Engineer: The target is the transketolase-like TK C-terminal-containing protein from Mycoplasmopsis cynos, possibly one domain of it: MHWTVQKTPSAIITRRQEVKSFNIQPNEFKAAYFIKEYQDAKITLLASGSEVHLAYNVSRILQEQNINANVISAPCLQLLLEDSKLIKELKLDQQPLFAIEASNDPLWFKLSKYSKFDAQLSKEFRHSAPGDFVYKLNGFDEKLIVEKVKDLIK

The starting minibinder is: SPIDVDELAVYKFEEDGYTIYVFDSKVNLEEILEELRKKYPGKTFKVNTVHLDDRKYYVIVIR

Here is the predicted structure of the unmutated complex.
């Protein structure tokens, strides 16, 4: 018997607010784009690469606590920071910002000029792997980041 | 001798009318701010605390 593996659907689940499309693949390269967007967001999470999944899960946990958090994937942070139209389009001055990046790229600190800012960064480039104890010990853990986000928005 | 904030900073950025300093939280924040006020008179200052691994950094935004 042959099993057909069904493609995992991308699910964008916003339950209380105007829904914006989350599953639109970029047809062209974009320096940054919404993964999740809420009209009444209390915070915007930004991440790149392997930390995008971590940011998404943090937003899901926050939503269960009635805190709507936008999620932005920023694969090209330098190009985002140079693009004033994109900064405005992503509304980066309208909510507190929390960046999640397991690398030593100092450009993430520049987000601090747009709004109230916190981040979970690393002095060393780190790849996430399931069960990575050192990664989580250095703050790349859903529960730890949720608490830091809640402290930022108090 | 006087504190040289440019030498102590981990990072410094200047753009769009902003100056942004980043310091390890081991520095004395009050002394750093006093020196920055002398260097940038009449400016406004915003202090953020940012997490780097399991440590904290000060991010001071001046405009």
């Amino acid at each position: 018997m042959h099993w057909t593996v069904q493609k995992t659907p991308s699910a964008i689940i916003t339950r209380r607010q105007e829904v914006k499309s989350f599953n639109i693949q970029p047809n062209e390269f974009k320096a940054a784009y919404f993964i999740k967007e809420y009209q009444d967001a209390k915070i915007t999470l930004l991440a790149s690469g392997s930390e995008v999944h971590l940011a998404y899960n943090v937003s899901r946990i926050l939503q269960e606590q009635n805190i709507n958090a936008n999620v932005i994937s920023a694969p090209c942070l330098q190009l985002l920071l140079e693009d004033s139209k994109l900064i405005k389009e992503l509304k980066l001055d309208q909510q507190p910002l929390f960046a999640i990046e397991a690398s030593n790229d100092p450009l993430w600190f520049k987000l601090s000029k747009y709004s109230k800012f916190d981040a979970q960064l690393s002095k060393e480039f780190r790849h996430s792997a399931p069960g990575d104890f050192v990664y989580k010990l250095n703050g790349f853990d859903e529960k730890l980041i949720v608490e830091k986000v809640k402290d930022l928005i108090k | 001798s006087p504190i040289d904030v440019d030498e102590l900073a981990v990072y410094k950025f200047e753009e769009d009318g902003y100056t942004i300093y980043v310091f390890d939280s081991k520095v004395n924040l009050e002394e750093i701010l006093e020196e920055l006020r002398k260097k940038y008179p009449g400016k406004t200052f915003k202090v953020n605390t940012v997490h780097l691994d399991d440590r904290k950094y000060y991010v001071i935004v001046i405009r």

Analyst: All structures and binding effects here are predicted from modelled interfaces, not measured.

Engineer: Is N48K in the binder a gain-of-affinity substitution?

Analyst: No, predicted affinity falls sharply. On binder strand 3, asparagine hydrogen-bonds to the backbone of target F117. Lysine reaches the backbone of target S112 and S115 instead, while binder K46 loses its bond to S112. The exchange seems a poor one here, and the starting design remains the reference.

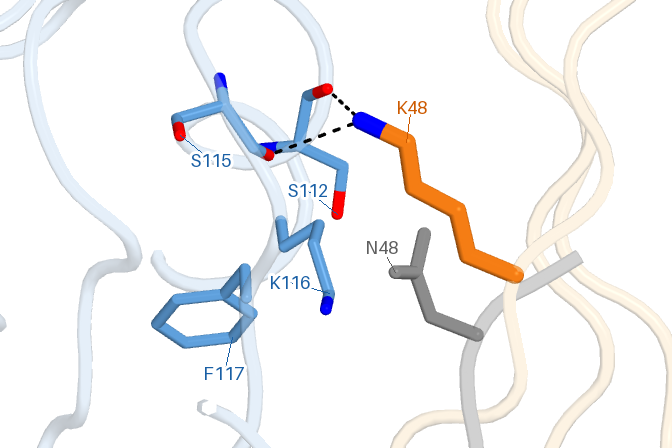
N48K near target S112, S115 and F117, with the old side chain gray, the new one orange and target residues blue. These views use one predicted model apiece and draw its polar contacts as dashes; a bond that most other predictions lack is treated as absent in the text.

Engineer: Would D53N be expected to raise or lower binding?

Analyst: Raise it, most likely. This loop aspartate has a salt bridge to target R126 and hydrogen bonds along Q120 to K123. Asparagine gives those up to rest against target N104, while binder L52 gains target W108. Better nonpolar packing may outweigh the lost bonds. This candidate becomes the reference.

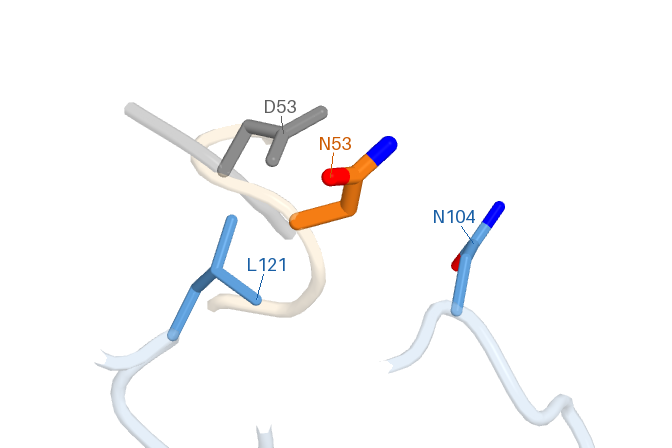
D53N near target N104 and L121, with the old binder laid onto the new pose.

Engineer: Do F13Y, D16G, I20K and V22A make the association less stable?

Analyst: Yes, far less in the prediction, with no reliable docking. In the reference, binder F13, I20 and V22 cover the target's helical face at P106, F109, K110 and K113, and D16 grazes K113. Lysine beside lysine, or thinner cover over F109, could hurt, but the causes can't be separated.

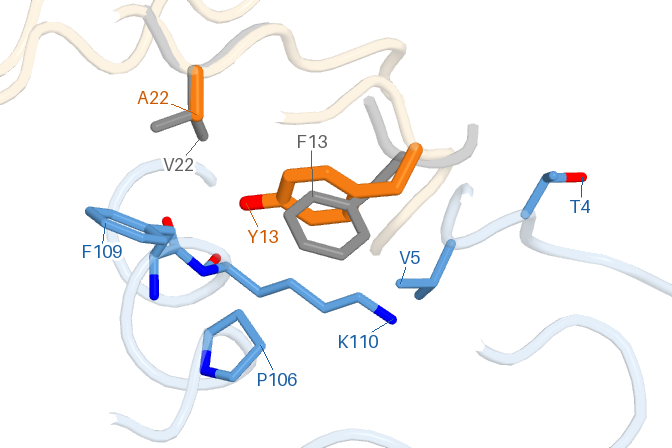
F13Y and V22A near target P106, F109 and K110, laid onto the earlier design's pose.

Engineer: Is the binder improved by N48K now that it carries N53?

Analyst: It appears not; predicted binding is much worse. The reference's N48 hydrogen-bonds to target S112, and the lysine candidate finds no convincing placement. Its longer side chain may not fit this arrangement.

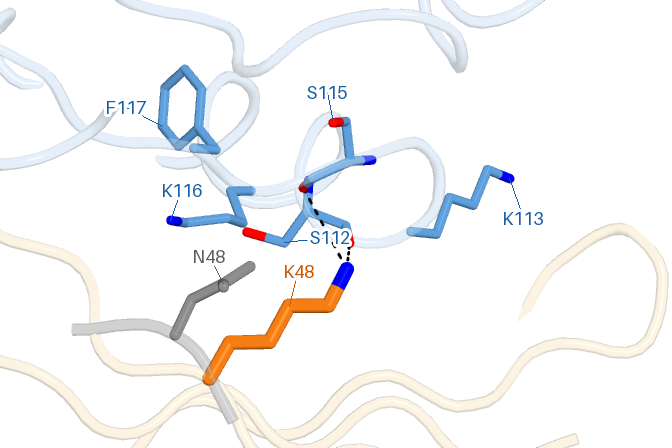
N48K near target S112, S115 and F117.

Engineer: Any binding benefit from E14R, E15S, K46Q and N53L?

Analyst: None; the set is a large predicted liability. On strand 1, binder E15 trades salt bridges with target K110 and K113 for a serine hydrogen bond to K113, a plausible cost. Binder L53 adds contact with target E101 and L121, Q46 skims target S112 and S115, and position 14 stays outside the interface.

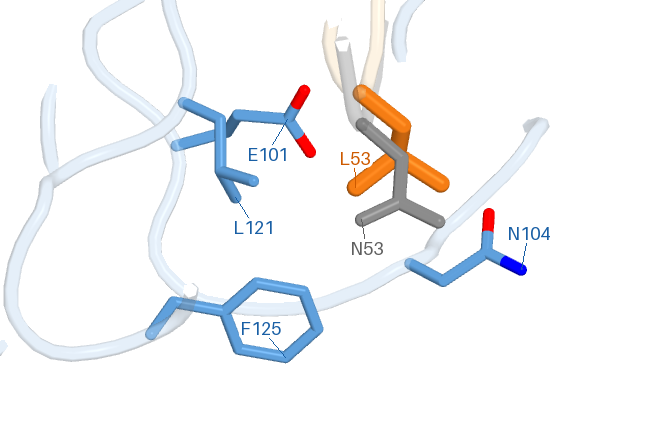
N53L near target E101, N104 and L121.

Engineer: Could Y11V, E15D, I20L and L52R boost binding?

Analyst: No, predicted binding stays level. The binder repositions, and its R52 leaves target W108 for a salt bridge with E101 and a hydrogen bond to N104. Meanwhile binder V11 loses target F109, D15 keeps K110 but loses K113, and L20 makes only glancing contact. Gains and losses may cancel, and the reference stands.

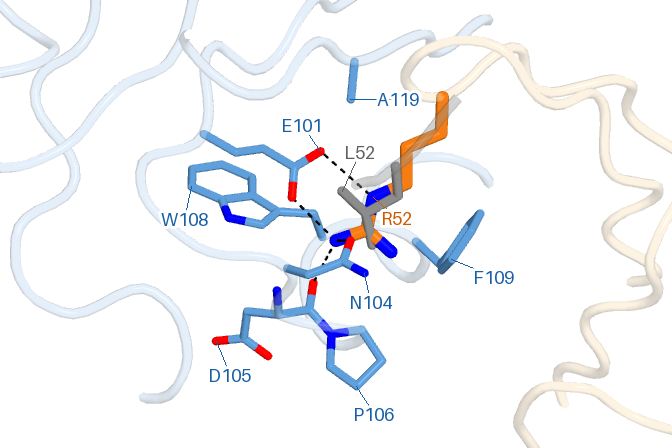
L52R near target E101, N104, W108 and F109.

Engineer: Do N48K and V59T together gain affinity?

Analyst: No, modelled affinity drops steeply. Binder position 48 loses its hydrogen bond to target S112. On strand 4, V59 sits against target F109, whereas the more polar threonine only brushes F109 and S112. Neither new side chain seems to find a firm partner.

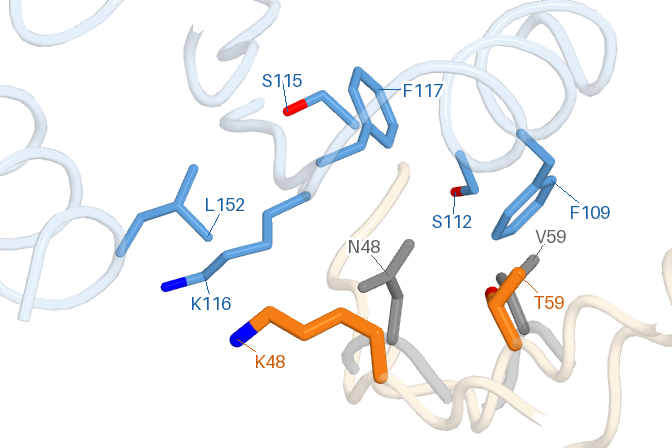
N48K and V59T near target F109, S112, F117 and L152.

Engineer: Would I20L alone raise or lower binding?

Analyst: Neither; predicted binding is about unchanged. On strand 2, isoleucine lies against target K113, and leucine reaches K110 too. Either can plausibly cover the nonpolar stems of these lysines. The reference keeps I20.

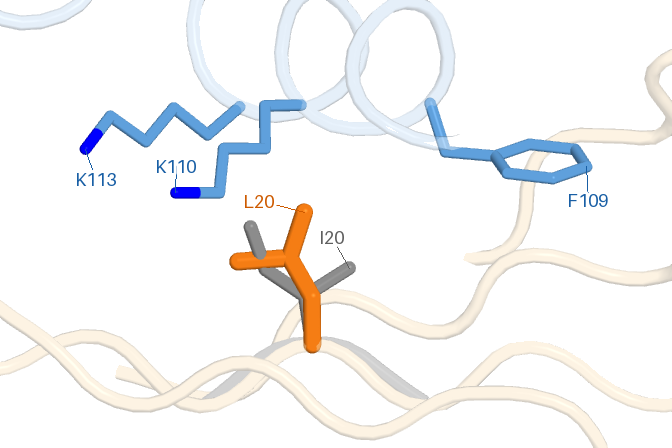
I20L near target F109, K110 and K113.

Engineer: Do N48K and R63E destabilize the association?

Analyst: Yes, the modelled association is much less stable. Binder K48 bonds to the backbone of target S112, but position 63 has no lasting partner before or after. The binder moves, gaining backbone bonds to target A119 while separating its E15 from target K113 and its L52 from target W108. Those losses may dominate.

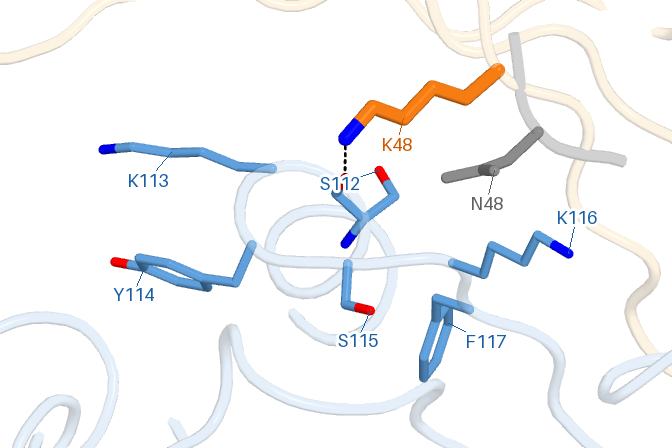
N48K near target S112, K113 and S115.

Engineer: Is the binder improved by A9L and K46L?

Analyst: It appears not; predicted binding worsens greatly. Neither position, in a loop and strand 3 respectively, holds the target before or after, so the contacts don't explain it.

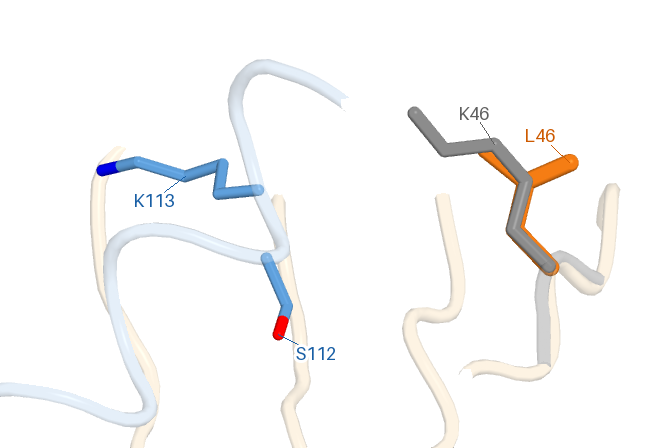
K46L near target S112 and K113.

Engineer: Any benefit from L52V?

Analyst: None; it's a predicted liability. Leucine lies against target W108 and F109. Valine keeps F109 and gains L121 but misses W108, perhaps through shorter reach. As the binder resettles, its N53 leaves target N104 and its V61 leaves target S112. The reference keeps L52.

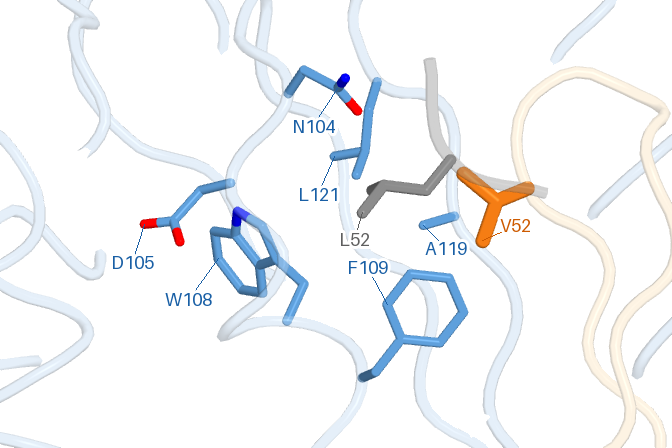
L52V near target W108, F109 and L121.

Engineer: Could I20L, N48K, L52V and V59T together boost binding?

Analyst: Yes, they are predicted to, and this becomes the reference. The binder settles differently: K48 bonds to the backbone of target S112 and S115, and T59 exchanges packing against target F109 for a hydrogen bond to S112. Binder V52 meets target F109, A119 and L121, while L20 makes only light contact. Binder H51 and N53 pair backbones with target A119, as neighboring strands do.

Engineer: How does that square with the earlier candidates?

Analyst: I20L alone is neutral in the predictions, while L52V and the N48K–V59T pair lose ground. The changes therefore seem to depend on one another, perhaps by favoring the same placement, and none earns the credit alone.

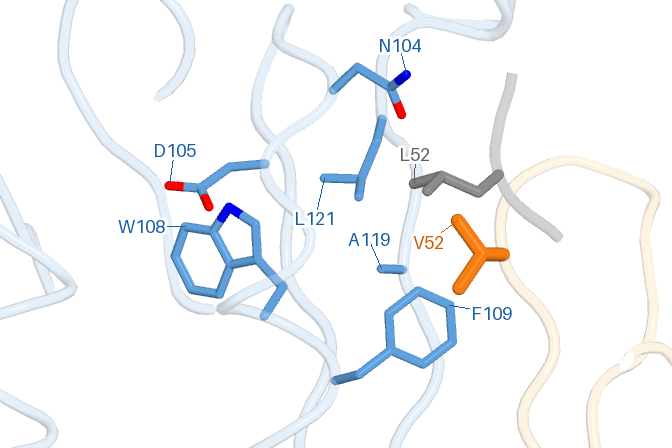
L52V near target F109, A119 and L121.

Engineer: Are V50M and T59L a gain-of-affinity pair?

Analyst: No, predicted affinity collapses, with no dependable binding position. Binder V50 nestles against target F109 and F117, where methionine may be too long. Leucine at 59 also lacks the hydroxyl that bonds to target S112. Either could be responsible.

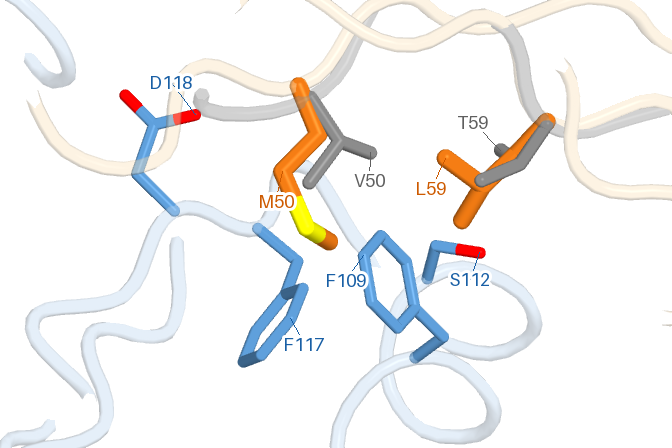
V50M and T59L near target F109, S112 and F117, laid onto the earlier design's pose.

Engineer: Would V5P with R63E raise or lower binding?

Analyst: Raise it, the prediction says, making this the reference. Binder R63 now sits near the like charge of target K113, and glutamate turns that repulsion into a salt bridge, which it lacks in the earlier R63E candidate. That is the likelier explanation, although P5, in a loop outside the interface, may contribute.

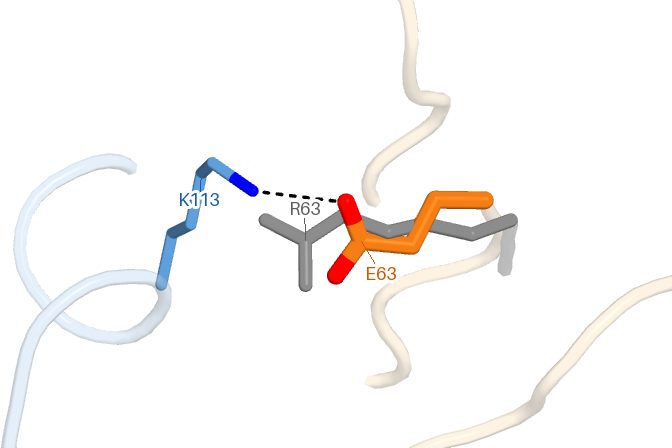
R63E near target K113.

Engineer: Do F13Q, E15R, N53G and R55A make the association less stable?

Analyst: Yes, drastically in the model, which cannot place the binder with confidence. The changes remove binder F13's ring from target P106, L107 and K110, and reverse the charge facing K110. Glycine may also loosen the loop where N53 bonds to target A119, Q120 and L121. Binder R55 has no regular partner to lose. Blame can't be assigned individually.

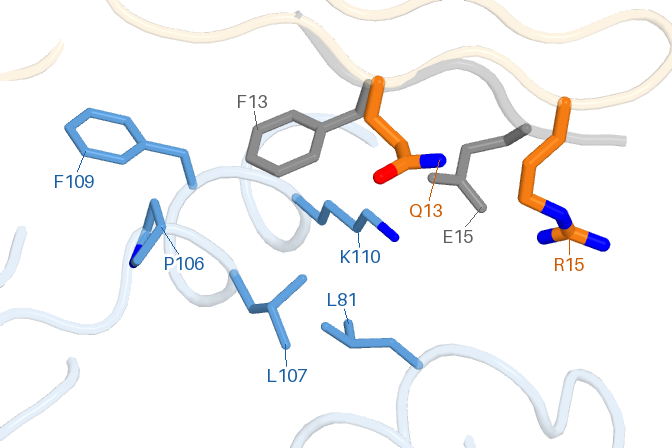
F13Q and E15R near target P106, L107 and K110, laid onto the earlier design's pose.

Engineer: Is the binder improved by L20F and V52L?

Analyst: It appears not; predicted binding is far worse and the docking uncertain. Binder L20 rests against target K110, and V52 against target F109 and L121. Larger side chains may crowd this arrangement, even though leucine at 52 suits the earlier one.

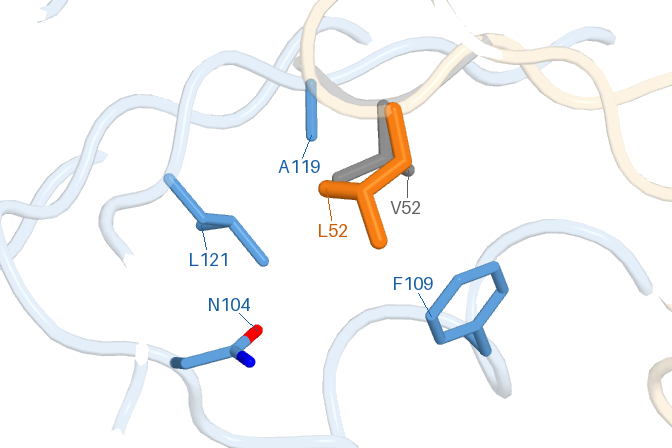
V52L near target F109, A119 and L121, laid onto the earlier design's pose.

Engineer: Any binding benefit from V50A and H51N?

Analyst: No predicted benefit, and no harm. Alanine keeps target F117 but loses F109. Asparagine drops histidine's side-chain hydrogen bond to target D118 yet preserves the backbone bonds to D118 and A119, which may matter more. The reference is unchanged.

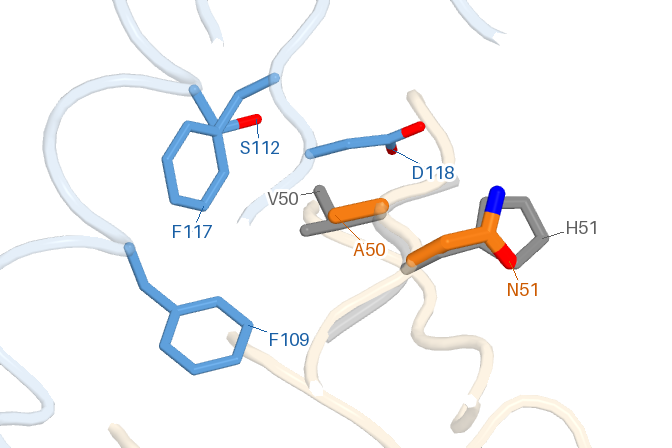
V50A and H51N near target F109, F117 and D118.

Engineer: Could Y18Q, K48D, H51V and V61F boost binding?

Analyst: No, they likely reduce it greatly. The shorter, acidic D48 loses the bonds to the backbone of target S112 and S115. Binder Q18 and F61 still contact target K113, but E63's salt bridge to it disappears. Binder V51 retains the backbone pairing without the side-chain bond to target D118. Any of these losses may contribute.

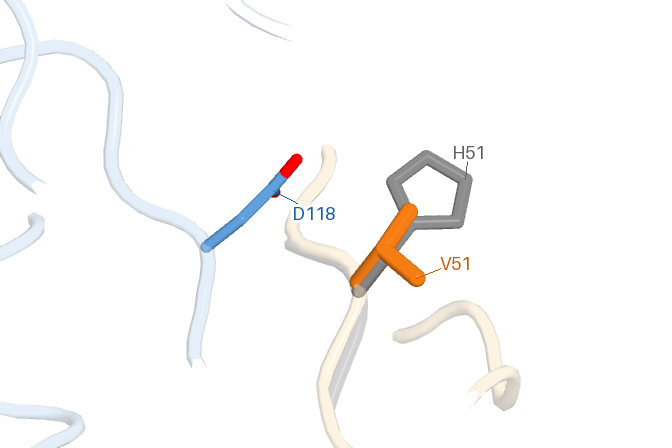
H51V near target D118.

Engineer: Is V22L a gain-of-affinity substitution?

Analyst: No, predicted affinity falls. Both side chains on strand 2 touch target F109, but with leucine, binder Y11 loses F109 and L20 loses target K110. The extra bulk may displace its neighbors, so V22 stays.

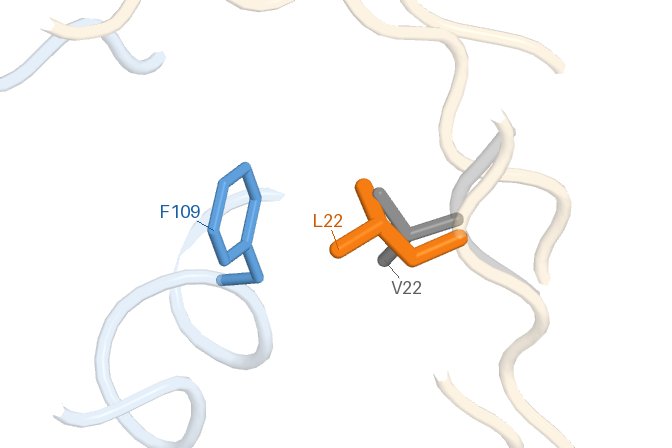
V22L near target F109.

Engineer: Which design is best overall?

Analyst: The reference carrying V5P, I20L, N48K, L52V, D53N, V59T and R63E, with far better predicted binding than the start: SPIDPDELAVYKFEEDGYTLYVFDSKVNLEEILEELRKKYPGKTFKVKTVHVNDRKYYTIVIE

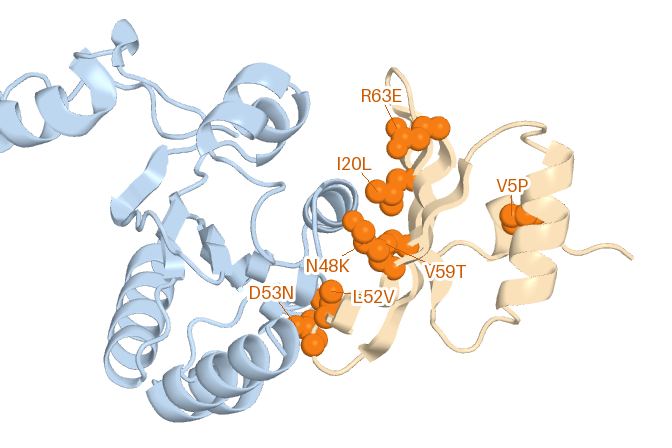
The final complex, with the target pale blue, the binder pale orange and side chains that differ from the start as orange spheres.

Engineer: What does this target want from a binder?

Analyst: The predictions favor closely fitted cover over target P106, F109 and F117: aromatics at binder 11 and 13, and compact nonpolar residues at 22, 50 and 52. Target K110 and K113 suit glutamates at binder 15 and 63, with Y18, L20 and V61 against their stems.

They also favor backbone pairing from binder 51 and 53 to target A119, with neutral asparagine at 53. Binder K48 and T59 supply hydrogen bonds around target S112, but are favored only as a set with L20 and V52.

The models argue against extra bulk around target F109, positive charges facing its lysines, and assuming that a change suited to one binding arrangement carries over to another.